Scientist: The target is an HTH DNA binding domain protein from Laroyevirus.

Target sequence: MPHPSDRRGFTPAQQEVIAVIKAGTQPGTPFTGTAKSIERAIGVGITLKQVENALRGLEAAACITKTWNPDRYVWNFTLSGEAAK

Starting binder: NNLSDDEMDIILNIIFDVLRIGKKNPHSLIIRAILRILKKIAEMVIEQKKEAGDDGSELAEMYQPAIKEIEKILAIQ

Computed backbone of the complex, before any changes:
Amino acid sequence: MPHPSDRRGFTPAQQEVIAVIKAGTQPGTPFTGTAKSIERAIGVGITLKQVENALRGLEAAACITKTWNPDRYVWNFTLSGEAAK
Amino acid sequence: NNLSDDEMDIILNIIFDVLRIGKKNPHSLIIRAILRILKKIAEMVIEQKKEAGDDGSELAEMYQPAIKEIEKILAIQ
């Protein structure tokens, strides 16, 4: 079976999550949201569970950092490593 | 026995709604009493999920910071 992450080291679900976070990140302002808001932004072809699993995998690979946003009651997501490129 | 994702989502959104009111009215005796009850409920939800071994959902992960936000308001003199 071909490895799902072969081109960039990321699965298709991880690639979609990275794309959403990149699109929502501004200089000095991290992306804010939840797995549910990311699922909504991707739209068709992905489930909430797939987004959660993708975020978990990115975090385990040190490609994302998740911190609490106390002003909005959601997460700040920051890409790092290969995902930031 | 176990709370559903829908029930957890409802409780969490209630907590956030009351937190928004409490940030604007941190000395309200009624709001502070409601926040103490909500903190207790949130602690029970966390404990139930721990005992069930079911704490991996994003909803479950948001309960700890919600409790911390309640505690911050209750610490205001």
């Amino acid at each position: 079976m071909p490895h799902p992450s072969d081109r960039r080291g990321f699965t298709p679900a991880q690639q979609e999550v990275i794309a959403v976070i990149k699109a929502g990140t501004q200089p000095g302002t991290p992306f804010t949201g939840t797995a549910k808001s990311i699922e909504r932004a991707i739209g068709v072809g992905i489930t909430l569970k797939q987004v959660e699993n993708a975020l978990r995998g990115l975090e385990a690979a040190a490609c994302i950092t998740k911190t609490w946003n106390p002003d909005r009651y959601v997460w700040n997501f920051t890409l790092s490593g290969e995902a930031a490129k | 026995n176990n709370l559903s994702d829908d029930e957890m989502d409802i409780i969490l959104n209630i907590i956030f709604d009351v937190l928004r009111i409490g940030k604007k009215n941190p000395h309200s005796l009624i709001i502070r009493a409601i926040l103490r009850i909500l903190k207790k409920i949130a602690e029970m939800v966390i404990e139930q999920k721990k005992e069930a071994g079911d704490d991996g959902s994003e909803l479950a992960e948001m309960y700890q910071p919600a409790i911390k936000e309640i505690e911050k308001i209750l610490a205001i003199q």

All structures and outcomes here are computed predictions, not measurements.

What does E58D/P65D, in the binder's third helix, do?

Colleague: It ranks far lower than the start. Binder E58 originally rests against target T34, A35 and W75, hydrogen bonding to W75 and the A35 backbone, while binder P65 lies on target W68. The variant cannot be placed reliably, and neither change can be blamed individually.

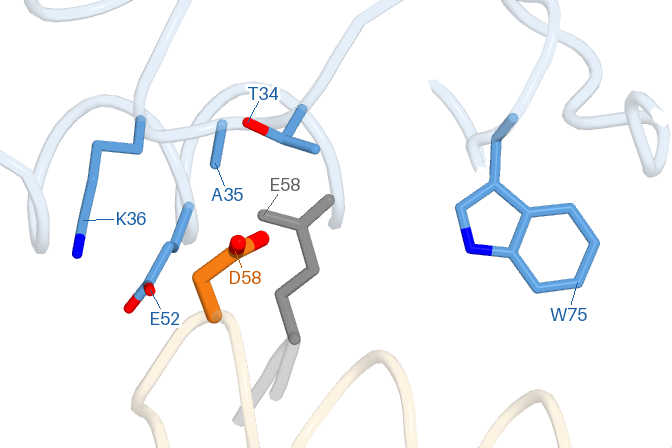
E58D beside target T34, A35, K36, E52 and W75, with the old side chain gray, the new one orange and target residues blue. Each close-up shows one of several predicted models, with close polar atoms joined by dashes; a bond that most other predictions lack is treated as absent in the text.

Scientist: What about E61D/M62Q, in the same helix?

Colleague: The pair is predicted to be very harmful. Binder E61 forms a salt bridge with target K66, and binder M62 nestles among target T34, W68 and W75. No clear binding arrangement emerges afterward. The shorter acid may reach less well, or the polar glutamine may suit those rings poorly.

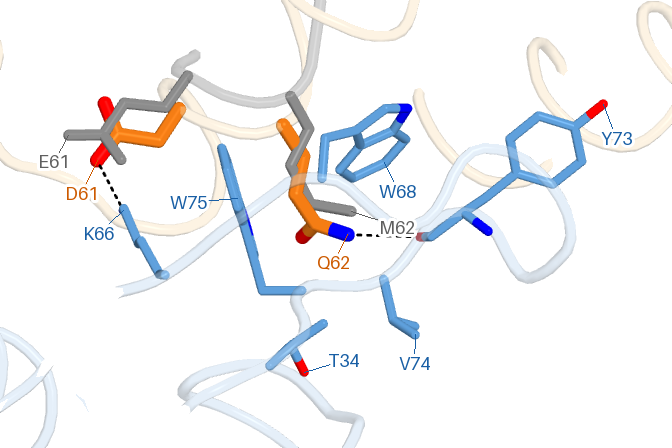
E61D/M62Q with target T34, K66, W68 and W75.

Scientist: And E69L, farther along that helix?

Colleague: It underperforms badly in silico. The glutamate hydrogen bonds to target W68 and leans on target Y73, whereas the leucine variant has no dependable placement. Perhaps this position favors a polar side chain.

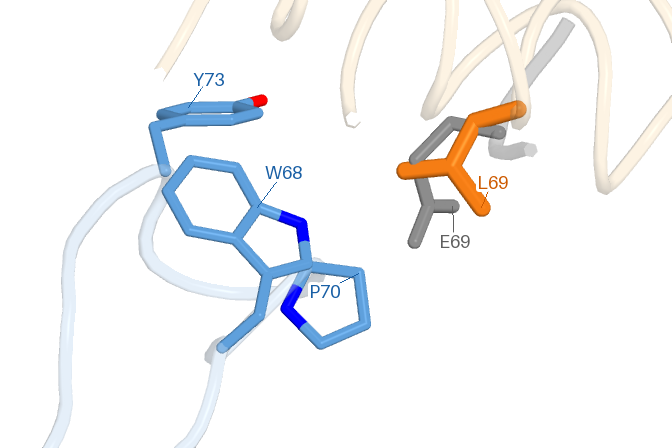
E69L near target W68, P70 and Y73.

Scientist: How does K23A/E69W fare, changing the first and third helices together?

Colleague: It ranks far below the start. Alanine cannot reproduce binder K23's hydrogen bond to the target P70 backbone, and tryptophan replaces the acid beside target W68 with a bulky ring. Either could matter, but the modelled complex is too uncertain to tell.

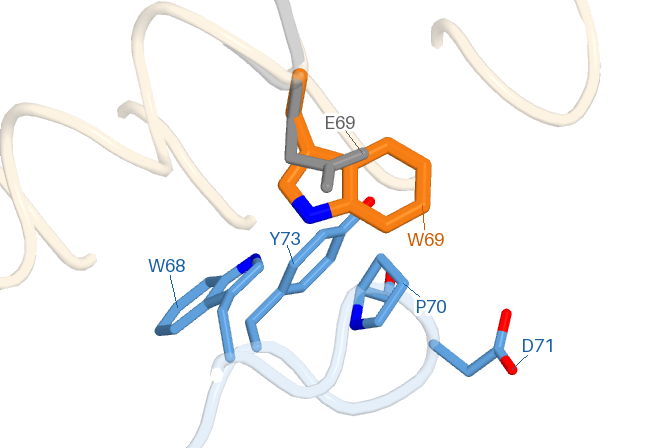
E69W superimposed on the earlier design's pose, with target W68, P70, D71 and Y73.

Scientist: What happens with E58P?

Colleague: It is predicted to be harmful. Proline lacks the carboxylate that bonds to target A35 and W75, and it restricts the backbone. Both are plausible costs, though its new contacts are unresolved.

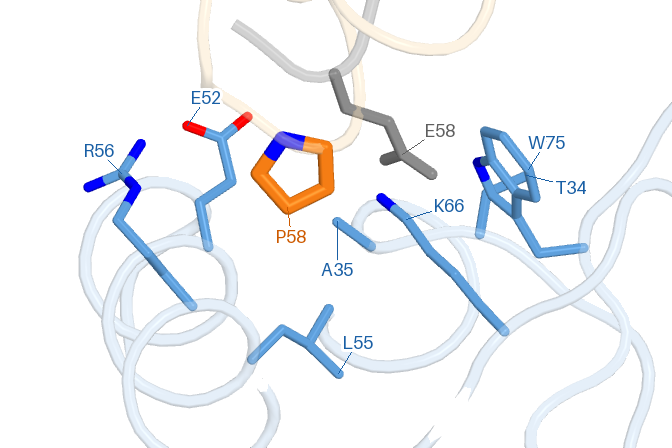
E58P among target T34, A35, E52 and W75.

Scientist: And E69F on its own?

Colleague: It ranks much lower than the start, with no trustworthy docking. Phenylalanine might seem a natural partner for target W68 and Y73, which the glutamate touches. Yet it fares like leucine, suggesting that nearby rings do not make this a hydrophobic pocket.

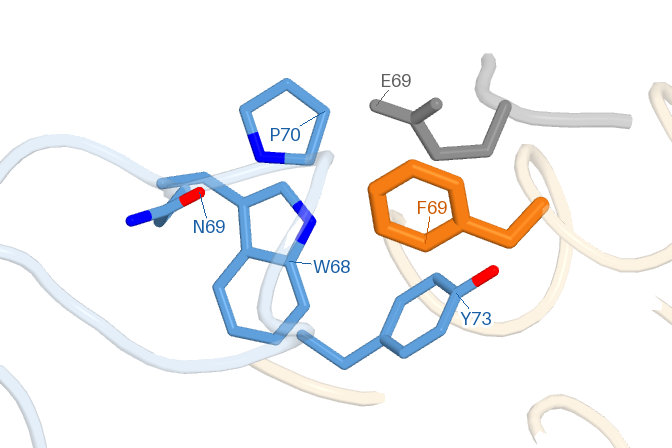
E69F beside target W68, N69, P70 and Y73.

Scientist: What does R20L do in the first helix?

Colleague: It underperforms the start in silico. Leucine touches target Y73 just as arginine does, but elsewhere binder E58 stops packing against target W75. The local contacts do not explain the drop.

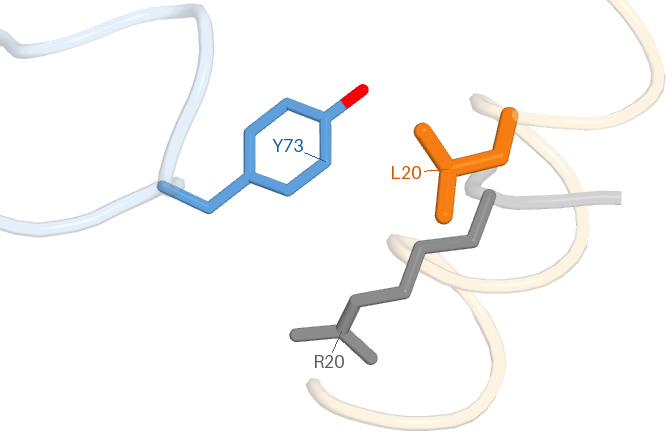
R20L next to target Y73.

Scientist: How about E58H?

Colleague: That is predicted to be harmless, ranking about level with the start, which remains the running best. Histidine keeps contact with target A35 and adds target E52, but gives up the glutamate's hydrogen bonds and its packing against target T34 and W75. Binder P65 now reaches that tryptophan, so gains and losses may cancel.

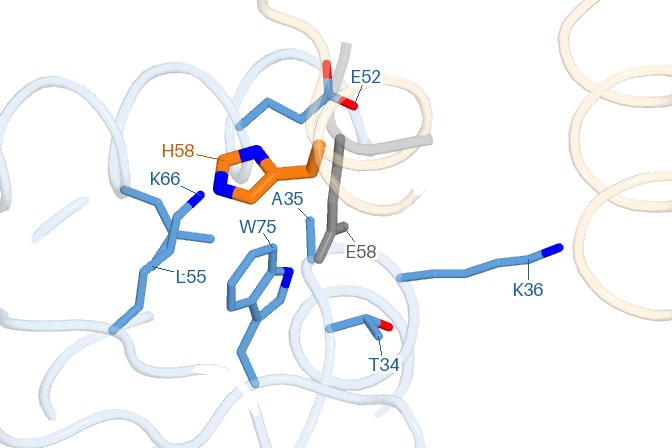
E58H with target T34, A35, E52 and W75.

Scientist: What comes of R20Y/M62S?

Colleague: It ranks far lower, and its position on the target is uncertain. Serine is probably too small and polar to replace methionine against target W68 and W75. However, binder R20, which touches target Y73, changes too, so the cause is not isolated.

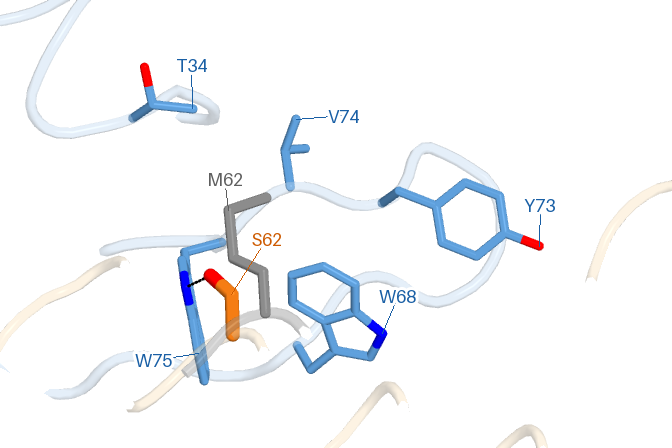
M62S among target T34, W68, Y73 and W75.

Scientist: And F16L, in the first helix?

Colleague: The change is predicted to be harmful. Phenylalanine spans target W68 and Y73, while leucine reaches only Y73. Being hydrophobic seems insufficient here without the breadth of the ring.

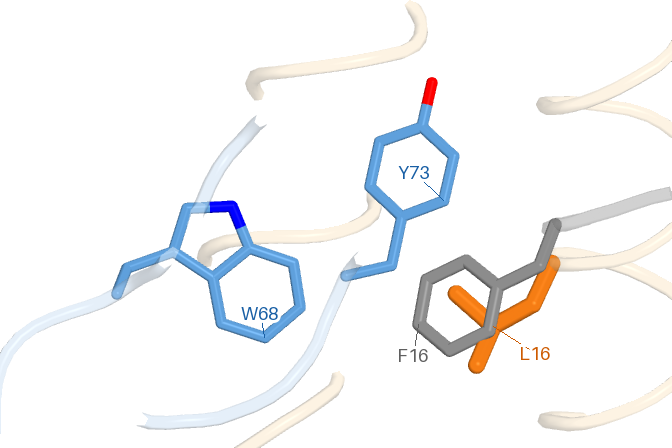
F16L beside target W68 and Y73.

Scientist: What about M62W/K72N, both in the third helix?

Colleague: It underperforms severely in silico and finds no reliable orientation. Binder K72 has no persistent target contact to begin with, so suspicion falls on the new tryptophan crowding methionine's site at target T34, W68 and W75. That remains an inference.

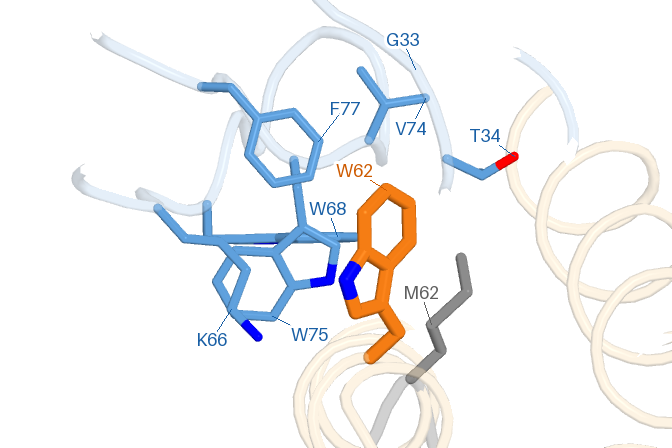
M62W with target T34, K66, W68 and W75.

Scientist: How does E58M compare?

Colleague: It ranks higher than the start and becomes the running best. Methionine gives up the glutamate's hydrogen bonds but lies against target A35, E52, L55 and K66, and its backbone hydrogen bonds to target E52. A flexible, uncharged chain may suit the nonpolar parts of those residues.

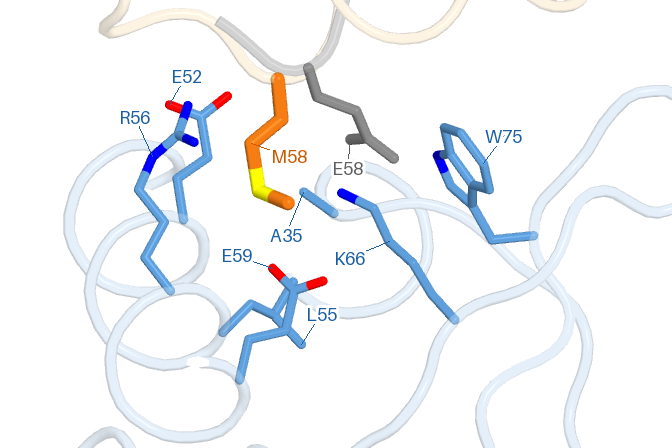
E58M among target A35, E52, L55 and K66.

Scientist: With M58 carried forward, what does E61L/M62W do?

Colleague: It is predicted to be very harmful. In the running best, binder E61 forms salt bridges with target R56 and K66, which leucine cannot do. Tryptophan may again be too bulky against target W68 and W75, although there is no credible arrangement to inspect.

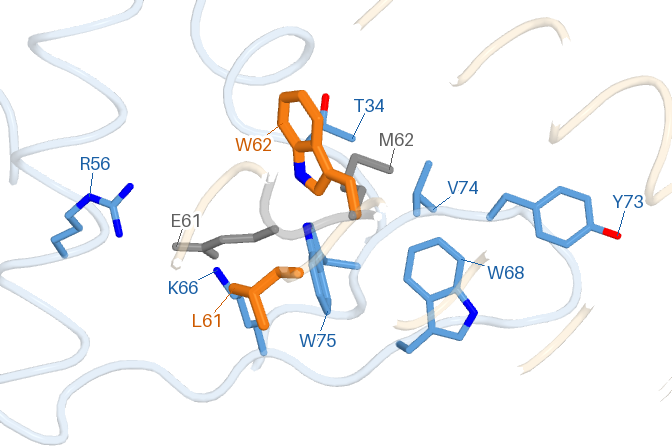
E61L/M62W superimposed on the earlier design's pose, with target R56, K66, W68 and W75.

Scientist: And V45I/M58D, in the second and third helices?

Colleague: It outperforms the running best in silico, and both changes are kept. Binder position 45 has no stable target contact either way. Aspartate retains the packing against target A35 and E52 and the backbone bond to E52, and adds hydrogen bonds to target W75 and the A35 backbone. Methionine's contacts with target L55 and K66 disappear, as does a salt bridge from binder D9 to target K36.

Scientist: How does that square with E58D/P65D?

Colleague: It suggests P65D was the problem there, perhaps by putting a charge against target W68. But aspartate at 58 is never the sole change, and V45I could be contributing here.

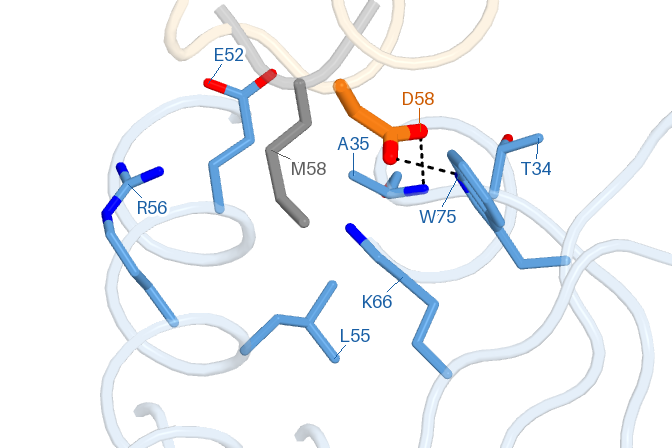
M58D beside target A35, E52, L55 and W75.

Scientist: From that design, what does E61Q do?

Colleague: It is predicted to be helpful, giving a new running best. The salt bridge to target K66 becomes a hydrogen bond, and glutamine also settles against target W75. A neutral amide may sit more comfortably by that ring while still engaging the lysine. Elsewhere, binder D54 gains a salt bridge with target K49. Binder E69 loses contact with target P70 and its hydrogen bond to target W68, so that bond appears dispensable.

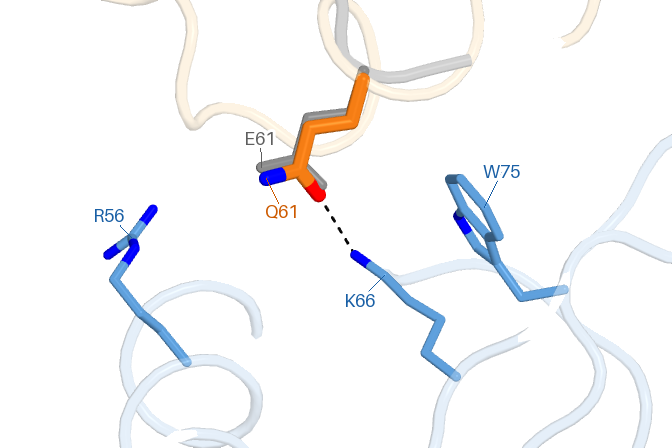
E61Q with target R56, K66 and W75.

Scientist: What about D58R?

Colleague: It ranks far below the running best, without a well-defined complex. Aspartate accepts hydrogen bonds from target W75 and the A35 backbone, which arginine's side chain cannot. Since histidine and methionine manage without them, arginine's length or positive charge is the likelier trouble, possibly because target R56 is nearby.

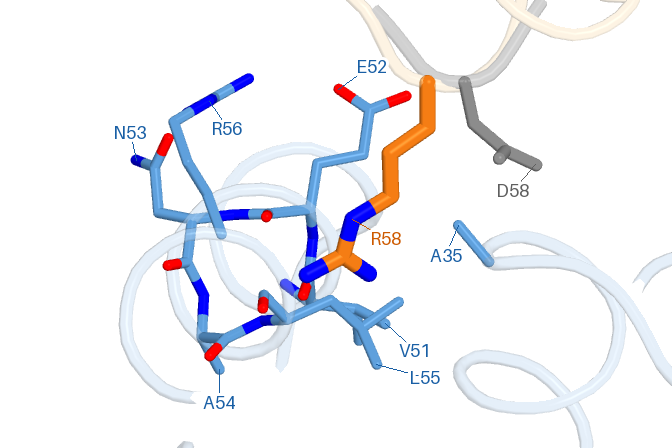
D58R superimposed on the earlier design's pose, with target A35, E52, L55 and R56.

Scientist: Which design is best overall?

Colleague: The one carrying V45I/E58D/E61Q relative to the start. It ranks far higher than the starting binder, and its interface is predicted with confidence.

Final binder: NNLSDDEMDIILNIIFDVLRIGKKNPHSLIIRAILRILKKIAEMIIEQKKEAGDDGSDLAQMYQPAIKEIEKILAIQ

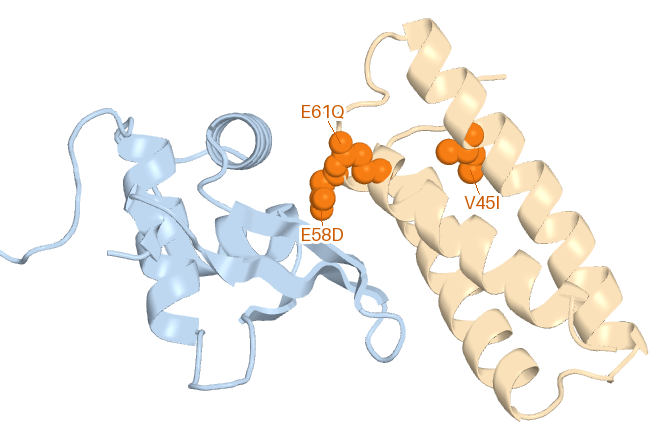
The whole final complex, with the target pale blue, the binder pale orange and side chains that differ from the start as orange spheres.

Scientist: So what does this target want from a binder?

Colleague: The predictions favor covering its aromatic residues W68, Y73 and W75. In the binder's first helix, that means the ring of F16, with L19 and R20 against target Y73, and K23 hydrogen bonding to target Y73 and the P70 backbone. In the third helix, flexible M62 and compact P65 provide nonpolar cover for both tryptophans.

Around that patch, they favor glutamine at binder 61, linking target K66 and W75, and a short hydrogen bond acceptor, aspartate, at binder 58, at least alongside I45. Methionine at 58 offers an alternative based on packing. In the binder's loop, D54 pairs with target K49, and the G56 backbone bonds to target R56.

The predictions disfavor proline or arginine at binder 58, leucine at 16 or 20, and large hydrophobic residues at 69. They also argue against replacing binder M62 with a polar or bulkier residue, or making position 65 acidic, though that evidence comes only from paired changes.